# Fitting an antibody Fv to a Rhizobium DUF982 protein

The surface this antibody covers is mostly helical, mixing exposed hydrophobic side chains with charged ones, and extends onto a neighbouring strand and loops. It belongs to a DUF982 domain-containing protein from Rhizobium. All structures and effects described here come from computer predictions, not measurements.

Target sequence: MGKKDIGKFQPVRIKLGGRFRVVRTVHHAYKLMVTEWPIHDGPALYRAEVTCLDAFNDATPAAEVRKKFLVAASEAHLEYVV

Starting Fv: VH: EVQLQESGAELMKPGASVKISCKATGYIFIRYFIEWIKQRPGHSLEWIGEILPFDGFTYYNEKVKGKVTFTADASSNTAYMQLSSLTSEDSAVYYCARRDREKDYWGQGTTLTVSS VL: DIELTQSPATLSVTPGDSVSLSCRASQSIDEALHWYQQKSHESPRLLIKYRNQLLSGIPSRFSGSGSGTDFTLSINSVETEDFGVYFCQQSFDILLTFGGGTKLDIK

A model of the two together, with the target as the first chain:
Amino acid sequence: MGKKDIGKFQPVRIKLGGRFRVVRTVHHAYKLMVTEWPIHDGPALYRAEVTCLDAFNDATPAAEVRKKFLVAASEAHLEYVV
Amino acid sequence: EVQLQESGAELMKPGASVKISCKATGYIFIRYFIEWIKQRPGHSLEWIGEILPFDGFTYYNEKVKGKVTFTADASSNTAYMQLSSLTSEDSAVYYCARRDREKDYWGQGTTLTVSS
Amino acid sequence: DIELTQSPATLSVTPGDSVSLSCRASQSIDEALHWYQQKSHESPRLLIKYRNQLLSGIPSRFSGSGSGTDFTLSINSVETEDFGVYFCQQSFDILLTFGGGTKLDIK
């Protein structure tokens, strides 16, 4: 089963908007970054967003999105549990 | 300036299908989800679901499964919602909306009336 | 589904009054409660996100409080442009739901 079939990755629990969210898909991670992220510009945020777009085009695995998403979370000083 | 312009009011008969449009201007259309919301007269708002125009990804409220189909056309910056097998329960105002980190943007609403 | 119950259904007031609108969730939703305003013949507008975060351009007479299951929208010194219907909405679950609304009406 290829990475493009579901866009799922190992879940990340991340605290946004005062509560932990369980993030398990590329689309969910992307939505949080473009609608709820506490910062508007950061190199890790930008890289994570672009990686999501690449994954939507089947150009990178969902696991790579997860890695970039966590780096973006660290950049924004967000709590997360893996 | 971000604007969402919906198609005009529709008067339909039971059993028909209708396609409501939502034209977006003022931002990069494919980069943001478009959400669809239903409001029957005197009732609350009901979230129908969303589409990401970039790749056509959709997520639907389970209660509308089989009733509603979302599409998007990047060349015209327009999102669409098709409702099938119309009944009087589908009579409502339908909104498209888009949210970013700072605010929300709503279409003006499309009134759908289904009557025999 | 997470059910949101708003009370009262209608609240009639005179401009200048201060009011509180209640929203109760059927389960704990932490702070994932948002407030919308809908004036007659208009689209809804988000006022407050995540319990108490006022959106840009929303007057400071609006405020929100609460957590878990009980939430309150407060309007200090109601103005004539504030009349309309107020909805709460939760984003704790992926299936977003709205409360039934409170109509703020002129006395």
């Amino acid at each position: 089963m290829g990475k493009k079939d579901i866009g799922k990755f190992q879940p990340v629990r991340i605290k946004l908007g005062g509560r932990f969210r369980v993030v398990r898909t590329v689309h969910h991670a992307y939505k949080l970054m473009v609608t709820e992220w506490p910062i508007h510009d950061g190199p890790a945020l930008y890289r994570a967003e672009v990686t999501c777009l690449d994954a939507f085009n089947d150009a990178t695995p969902a696991a790579e999105v997860r890695k970039k998403f966590l780096v973006a979370a660290s950049e924004a000083h967000l709590e997360y549990v893996v | 300036e971000v604007q969402l312009q919906e198609s005009g009011a529709e008067l339909m008969k039971p059993g028909a299908s209708v396609k409501i449009s939502c034209k977006a201007t003022g931002y990069i259309f494919i980069r943001y989800f478009i959400e669809w919301i239903k409001q029957r007269p005197g009732h609350s708002l009901e979230w129908i679901g969303e589409i990401l125009p970039f790749d056509g990804f959709t997520y639907y409220n389970e209660k509308v499964k089989g009733k509603v189909t979302f599409t998007a056309d990047a060349s015209s910056n327009t999102a669409y919602m098709q409702l099938s097998s119309l009944t009087s329960e589908d009579s409502a105002v339908y909104y498209c909306a888009r949210r970013d980190r700072e605010k929300d943007y709503w279409g003006q609403g499309t009134t759908l009336t289904v009557s025999s | 589904d997470i059910e949101l119950t708003q009370s009262p259904a209608t609240l009639s007031v005179t401009p200048g009054d201060s009011v509180s609108l209640s929203c109760r969730a059927s389960q704990s939703i932490d702070e994932a409660l948002h407030w919308y305003q809908q004036k007659s013949h208009e689209s809804p507008r988000l006022l407050i996100k995540y319990r108490n975060q006022l959106l840009s351009g929303i007057p400071s007479r609006f405020s929100g409080s609460g957590s878990g299951t009980d939430f309150t929208l407060s309007i200090n010194s109601v103005e004539t442009e504030d009349f309309g219907v107020y909805f709460c909405q939760q984003s704790f679950d992926i299936l977003l739901t709205f409360g039934g609304g409170t109509k703020l009406d002129i006395k």

Antibody residues carry H: for the heavy chain or L: for the light chain, and target residues have no prefix. Numbering is sequential along each chain. Every round edits the parent sequence, meaning the best design so far.

## Round 1

Is H:Phe54Met + H:Arg101Gln + L:Asp30Ile + L:Tyr50Leu a predicted improvement or regression? A large regression, and the starting sequence stays.

In the parent, H:Phe54 lies against Leu53 and Phe56, H:Arg101 forms a salt bridge with Glu49, L:Asp30 touches Arg19, and L:Tyr50 hydrogen-bonds to Glu36. The variant cannot be placed reliably on the target, and no single edit can be blamed.

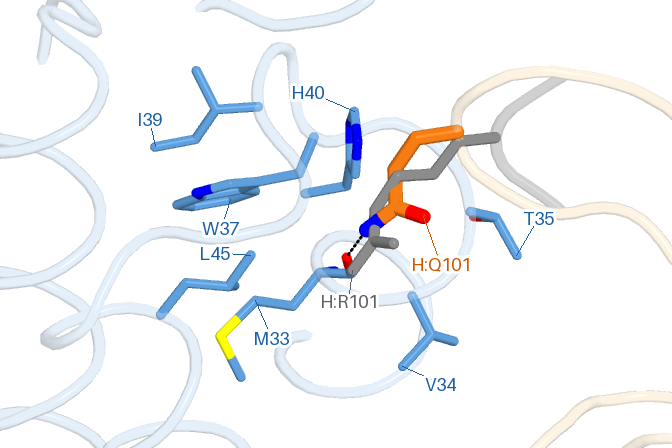
H:Arg101Gln is shown near Met33, Val34, Trp37 and His40, with the old side chain gray, the new one orange and target residues blue. Throughout, dashed lines are the polar contacts of just the one model drawn; some don't hold up in repeat predictions, and the text doesn't count them.

## Round 2

Does H:Arg31Leu gain or lose predicted affinity? It gains, and the variant becomes the parent sequence.

Both residues at this CDR-H1 position touch Leu53 and make a backbone hydrogen bond to Tyr30. Leucine plausibly suits the hydrophobic Leu53 better than a charged arginine does. A hydrogen bond also appears between H:Thr58 and the backbone of Gly2.

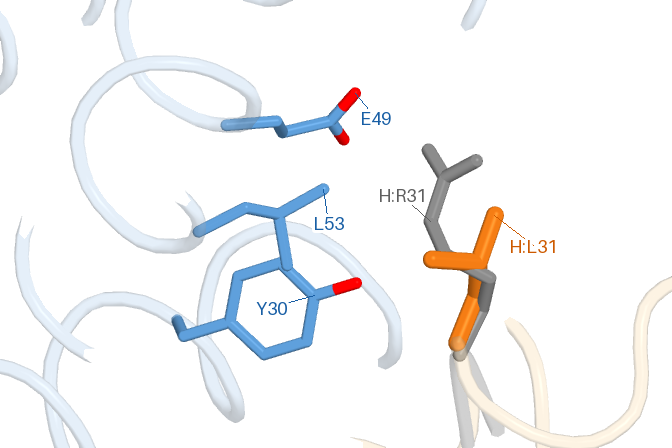
H:Arg31Leu is shown with Tyr30, Glu49 and Leu53.

## Round 3

Is H:Leu52Phe neutral for predicted binding? Yes, so the parent stays.

The CDR-H2 leucine rests against Tyr30 and Phe56, and phenylalanine keeps both while reaching His27. Nearby, H:Glu35 gains a salt bridge with Lys31, while H:Glu50 loses close contact with that lysine and H:Asp55 leaves Phe56. The ring appears to fit, with gains and losses roughly cancelling.

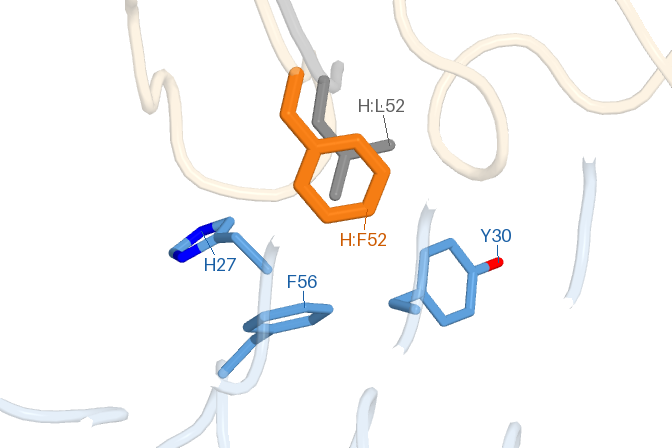
H:Leu52Phe is shown with His27, Tyr30 and Phe56.

## Round 4

Does H:Tyr32Trp + H:Phe54Trp + H:Asp55Ala + L:Phe92Met improve on the parent in the prediction, or fall behind? Neither; it performs on par and is not kept.

H:Trp32 still meets Val34. H:Trp54 gives up Phe56 but hydrogen-bonds to the Leu53 backbone, and H:Ala55 cannot make the aspartate's bond to His27. L:Met92 touches Arg19 and Arg21 but loses the backbone bond to Arg19. The pose shifts, and new H:Phe33 contacts with His27 and Tyr30 may help offset the losses.

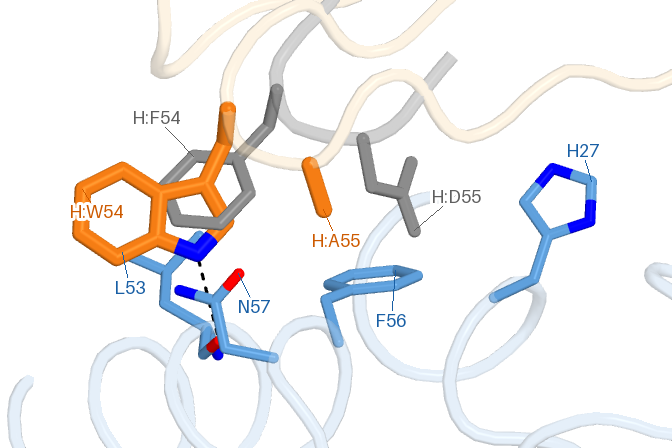
H:Phe54Trp + H:Asp55Ala is shown with His27, Leu53, Phe56 and Asn57.

## Round 5

Is H:Leu52His expected to gain or lose affinity? It loses a great deal and is discarded.

Histidine touches His27, Tyr30 and Phe56, just as phenylalanine does, so the contacts at this position do not explain the difference. A likely reason is the cost of burying polar ring nitrogens against aromatic side chains without a hydrogen-bond partner. Further away, L:Asp30 loses Arg19.

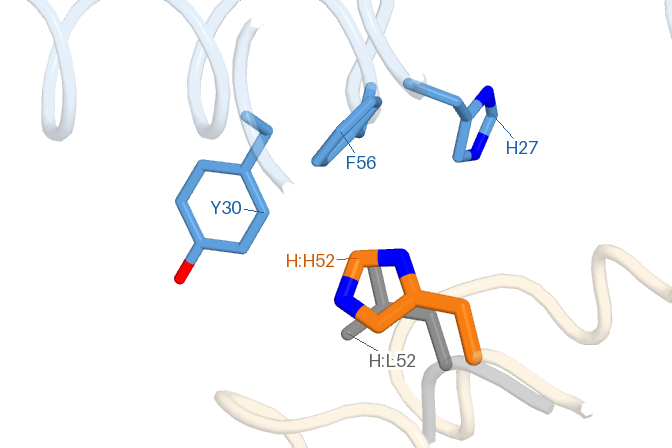
H:Leu52His is shown with His27, Tyr30 and Phe56.

## Round 6

Is H:Arg101Phe a neutral change in the model? No, it is detrimental, and arginine stays.

This CDR-H3 arginine lies along Val34, Thr35, Trp37 and His40, hydrogen-bonds to the Met33 backbone and pairs with Glu49. Phenylalanine touches more of the stretch from Met33 to His40 but can make neither polar interaction, and H:Glu102 loses His40. Hydrophobic contact alone seems a poor substitute here.

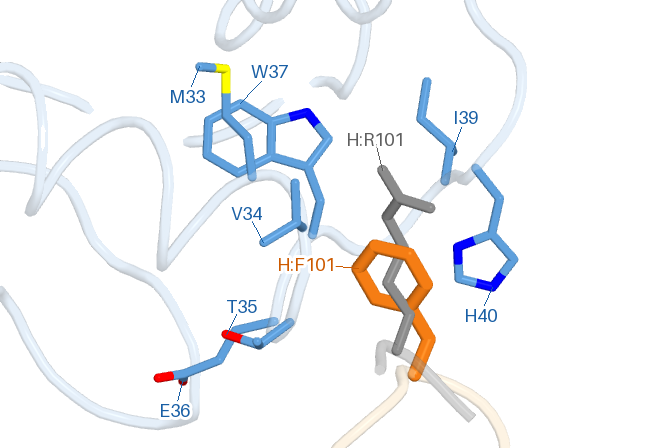
H:Arg101Phe is shown with Met33, Val34, Thr35, Glu36, Trp37 and His40.

## Round 7

Is H:Phe57Tyr a step forward or back for predicted binding? Neither, and the parent is retained.

The CDR-H2 phenylalanine touches Lys3, Lys4 and His27. Tyrosine keeps the last two, and its hydroxyl finds no partner on the target. The H:Thr58 bond to Gly2 disappears without evident cost, suggesting that this bond contributes little.

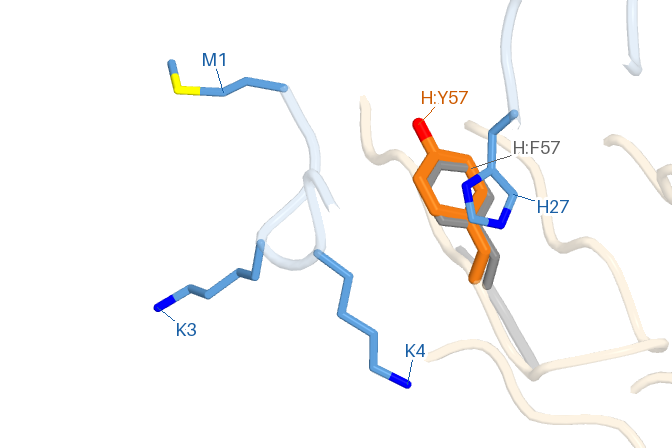
H:Phe57Tyr is shown with Lys3, Lys4 and His27.

## Round 8

Does computed affinity rise or fall with H:Phe57Trp? It is about unchanged, so phenylalanine stays.

Tryptophan loses both lysines and touches only His27. Since all three aromatic residues perform alike, their shared His27 contact probably matters more than contacts with the target's N-terminus.

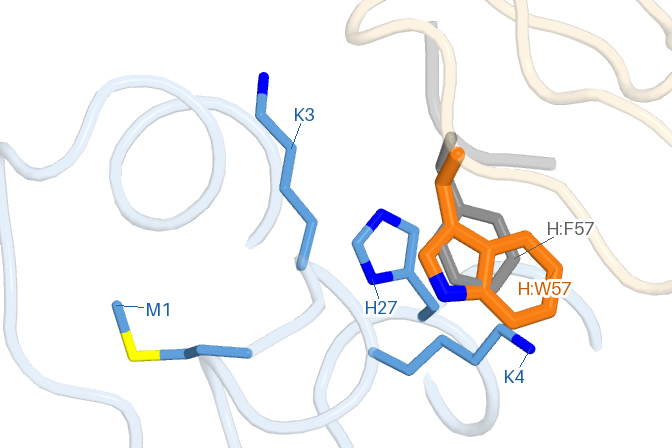
H:Phe57Trp is shown with Lys3, Lys4 and His27.

## Round 9

Does H:Leu52Arg leave predicted binding unaffected? No, it is severely detrimental and is dropped.

The model finds no dependable arrangement for the complex, so the new contacts are unknown. Arginine would bring a long, charged side chain to where leucine meets Tyr30 and Phe56. Together with the histidine result, this suggests a site intolerant of polarity.

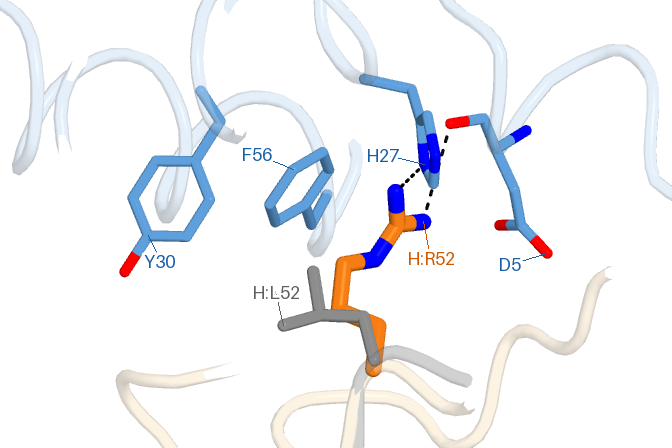
H:Leu52Arg is shown with Asp5, His27, Tyr30 and Phe56.

## Round 10

Is H:Leu52Trp + H:Phe54Val + H:Asp55Met + H:Tyr59Gln a modelled improvement or regression? A large regression, leaving the parent in place.

The original CDR-H2 residues cover Tyr30, Leu53, Phe56 and Asn57, bond to His27 and, through H:Tyr59, touch Lys4. The variant's placement is too uncertain to interpret. Tryptophan may crowd position H:52, but the other three edits could also be responsible.

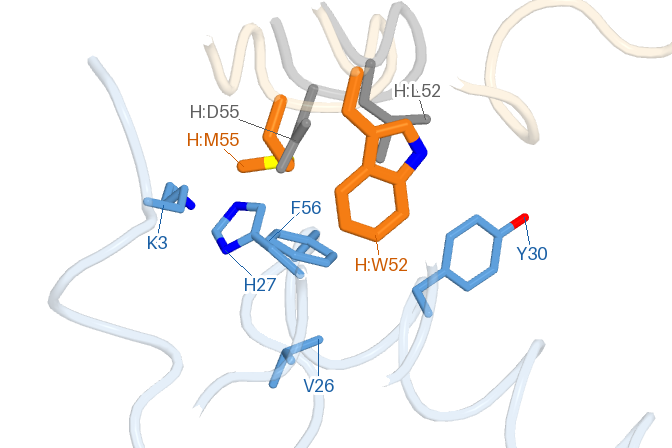
H:Leu52Trp + H:Asp55Met is shown with Lys3, His27, Tyr30 and Phe56.

## Round 11

Does L:Glu31Phe gain or lose predicted affinity? It loses affinity and is not kept.

Both side chains at this CDR-L1 position touch only Gly18, so the contacts give no clear explanation. A glycine offers a ring little to grip, and the lost negative charge may have suited the nearby Arg19 and Arg21.

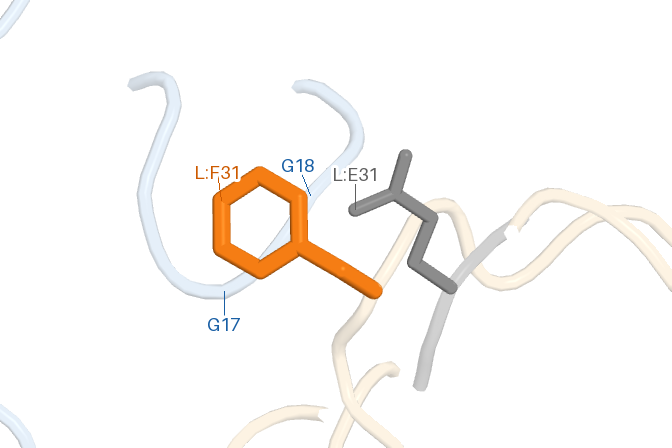
L:Glu31Phe is shown with Gly17 and Gly18.

## Round 12

Is H:Phe54Ser + H:Arg101Gln + L:Ser91Leu + L:Phe92Ser neutral for predicted binding? Yes, and the parent stays.

H:Ser54 only grazes Leu53 and Phe56. H:Gln101 loses the Glu49 salt bridge but keeps the hydrogen bond to the Met33 backbone, which phenylalanine lacks. L:Ser92 loses its backbone bond to Arg19, while L:Ser28 gains one and L:Leu91 makes one to Arg21. Neither the salt bridge nor the H:54 ring seems indispensable in this combination, though the new bonds may compensate.

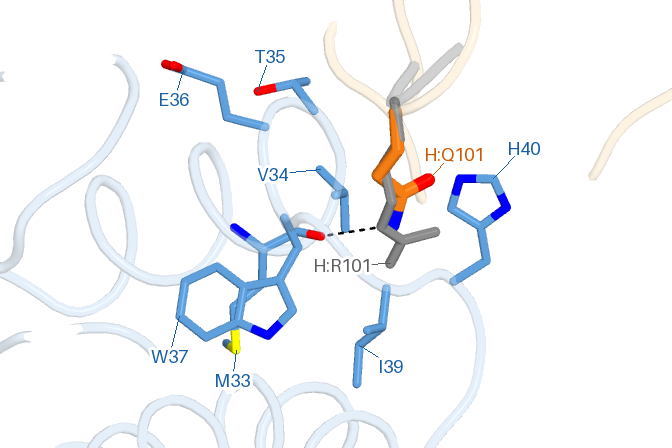
H:Arg101Gln is shown with Met33, Val34, Trp37 and His40.

## Round 13

Is H:Glu102Ile + H:Lys103Asp + L:Ser91Asn + L:Phe92Tyr a predicted improvement or regression? An improvement, and all four edits enter the parent sequence.

Where the serine only brushes Arg19 and Arg21, L:Asn91 hydrogen-bonds to Glu36. L:Tyr92 preserves the phenylalanine's contact and backbone bond with Arg19. H:Ile102 touches His40 without the glutamate's hydrogen bond, and neither residue at H:103 makes lasting target contact. H:Arg101 gains a backbone-to-backbone bond with Val34. The new bonds could explain the benefit, but it belongs to the group as a whole.

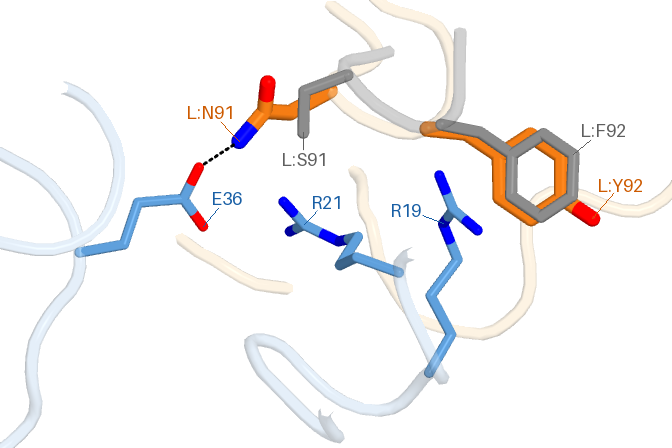
L:Ser91Asn + L:Phe92Tyr is shown with Arg19, Arg21 and Glu36.

## Round 14

On this new parent, does H:Leu52Phe gain or lose computed affinity? Neither; affinity is about the same, and leucine stays.

The ring again adds His27 to Tyr30 and Phe56, and H:Asp55 again loses Phe56. The same exchange in two backgrounds suggests that this site accepts phenylalanine without rewarding its extra size.

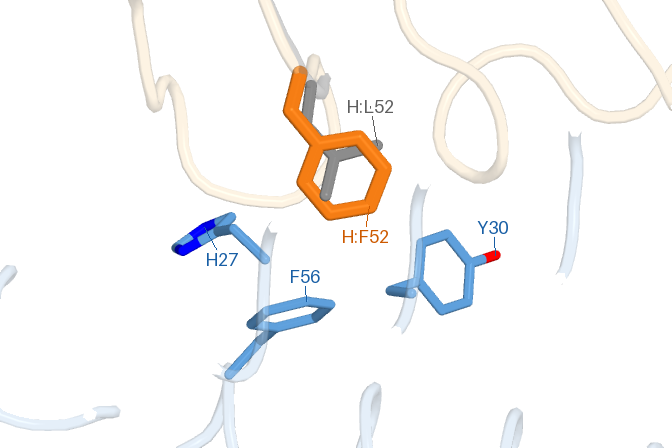
H:Leu52Phe is shown with His27, Tyr30 and Phe56.

## Round 15

Is L:Ala32Gln neutral in the prediction? No, it is detrimental and is set aside.

The CDR-L1 alanine makes only slight contact with Gly17, whereas glutamine hydrogen-bonds to Arg21. That added bond does not account for a loss. Crowding, or the cost of stripping water from a larger polar side chain, may outweigh it.

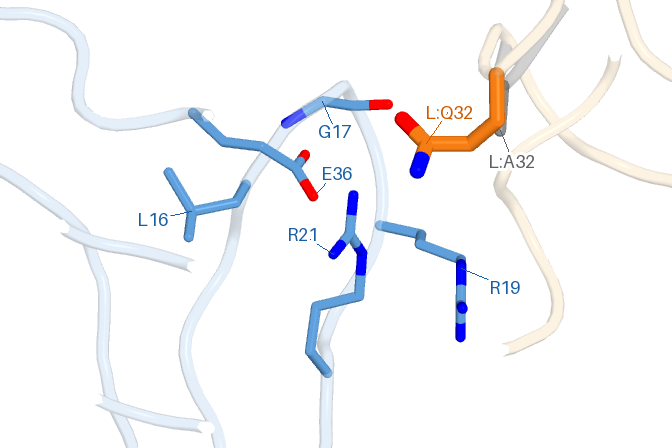
L:Ala32Gln is shown with Gly17, Arg19, Arg21 and Glu36.

## Round 16

Does H:Asp55Phe + H:Asp100Leu + L:Tyr50Phe + L:Asn91Tyr improve or worsen predicted binding? It worsens it greatly, so the parent stands.

No trustworthy complex emerges. The edits replace the side chain bonding to His27 and both side chains bonding to Glu36, as well as H:Asp100, which skims Val34 and Thr35. Leaving Glu36 without its partners is one plausible cause, since alanine at H:55 is tolerated in round 4, but no edit is isolated.

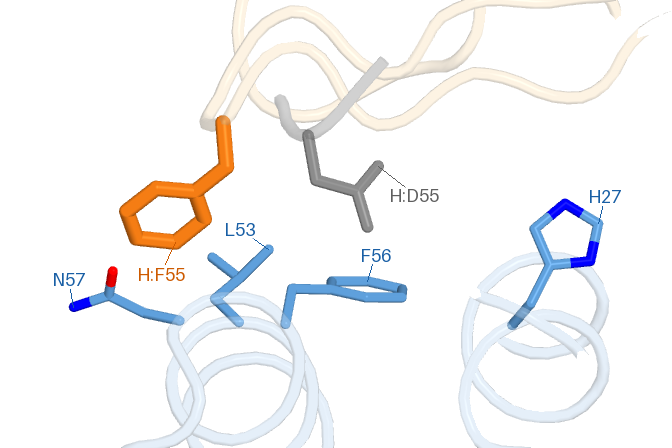
H:Asp55Phe is shown with His27, Leu53, Phe56 and Asn57.

## Round 17

Is L:Ile94Glu predicted to gain or lose affinity? It gains, and the edit joins the parent sequence.

The CDR-L3 isoleucine has no persistent target contact, and glutamate only just reaches His28. So faint a contact explains little. A negative charge may suit the region around His28 and Lys3, although no salt bridge is seen.

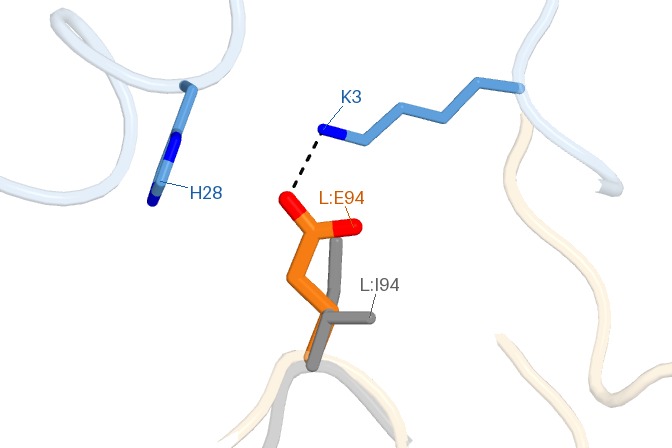
L:Ile94Glu is shown with Lys3 and His28.

## Round 18

Is H:Leu31Thr + H:Phe57Val + H:Thr58Ser + H:Arg101Leu neutral for modelled binding? No, it is strongly detrimental and is not carried forward.

H:Thr31 keeps the backbone bond to Tyr30 but loses Leu53. H:Val57 retains His27 but not Lys3, and H:Ser58 gives up a marginal Lys3 contact. H:Leu101 still lies along Val34, Trp37 and His40, but without the bonds to Met33 and Val34 or the Glu49 salt bridge. This echoes round 6, though all four edits may contribute.

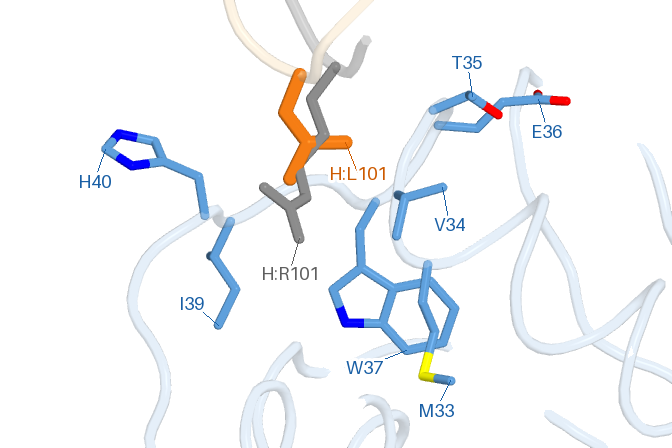
H:Arg101Leu is shown with Met33, Val34, Thr35, Glu36, Trp37 and His40.

## What this target wants from a binder

The best design is the round 17 variant, carrying H:Arg31Leu + H:Glu102Ile + H:Lys103Asp + L:Ser91Asn + L:Phe92Tyr + L:Ile94Glu. It is predicted to bind far better than the starting Fv, with a confidently modelled interface.

Final Fv: VH: EVQLQESGAELMKPGASVKISCKATGYIFILYFIEWIKQRPGHSLEWIGEILPFDGFTYYNEKVKGKVTFTADASSNTAYMQLSSLTSEDSAVYYCARRDRIDDYWGQGTTLTVSS VL: DIELTQSPATLSVTPGDSVSLSCRASQSIDEALHWYQQKSHESPRLLIKYRNQLLSGIPSRFSGSGSGTDFTLSINSVETEDFGVYFCQQNYDELLTFGGGTKLDIK

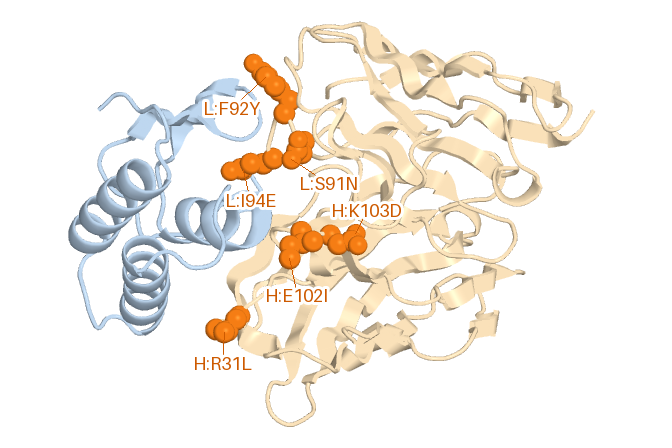
The whole final complex is shown with the target pale blue, the binder pale orange and side chains that differ from the start as orange spheres.

The predictions favor hydrophobic cover for Tyr30, Leu53 and Phe56, with leucine at H:31 and leucine or phenylalanine at H:52. Any of the three aromatics serves at H:57 beside His27, while H:54 appears more flexible in combination with other edits. H:Phe33 and H:Glu50, both unedited, hold Lys31.

At H:101, they favor a long polar side chain that can bond to the Met33 backbone, with arginine also reaching Glu49. In the light chain, the best design has L:Tyr50 bonding to Glu36 and glutamate at L:94. Both L:Asn91 and L:Tyr92 make backbone bonds to Arg19 in the final model, where the asparagine's earlier bond to Glu36 is absent.

The predictions argue against histidine or arginine at H:52, a purely hydrophobic residue at H:101, phenylalanine at L:31 and glutamine at L:32. Removing the L:Tyr50 hydroxyl also deserves caution, although it is tested only alongside other edits.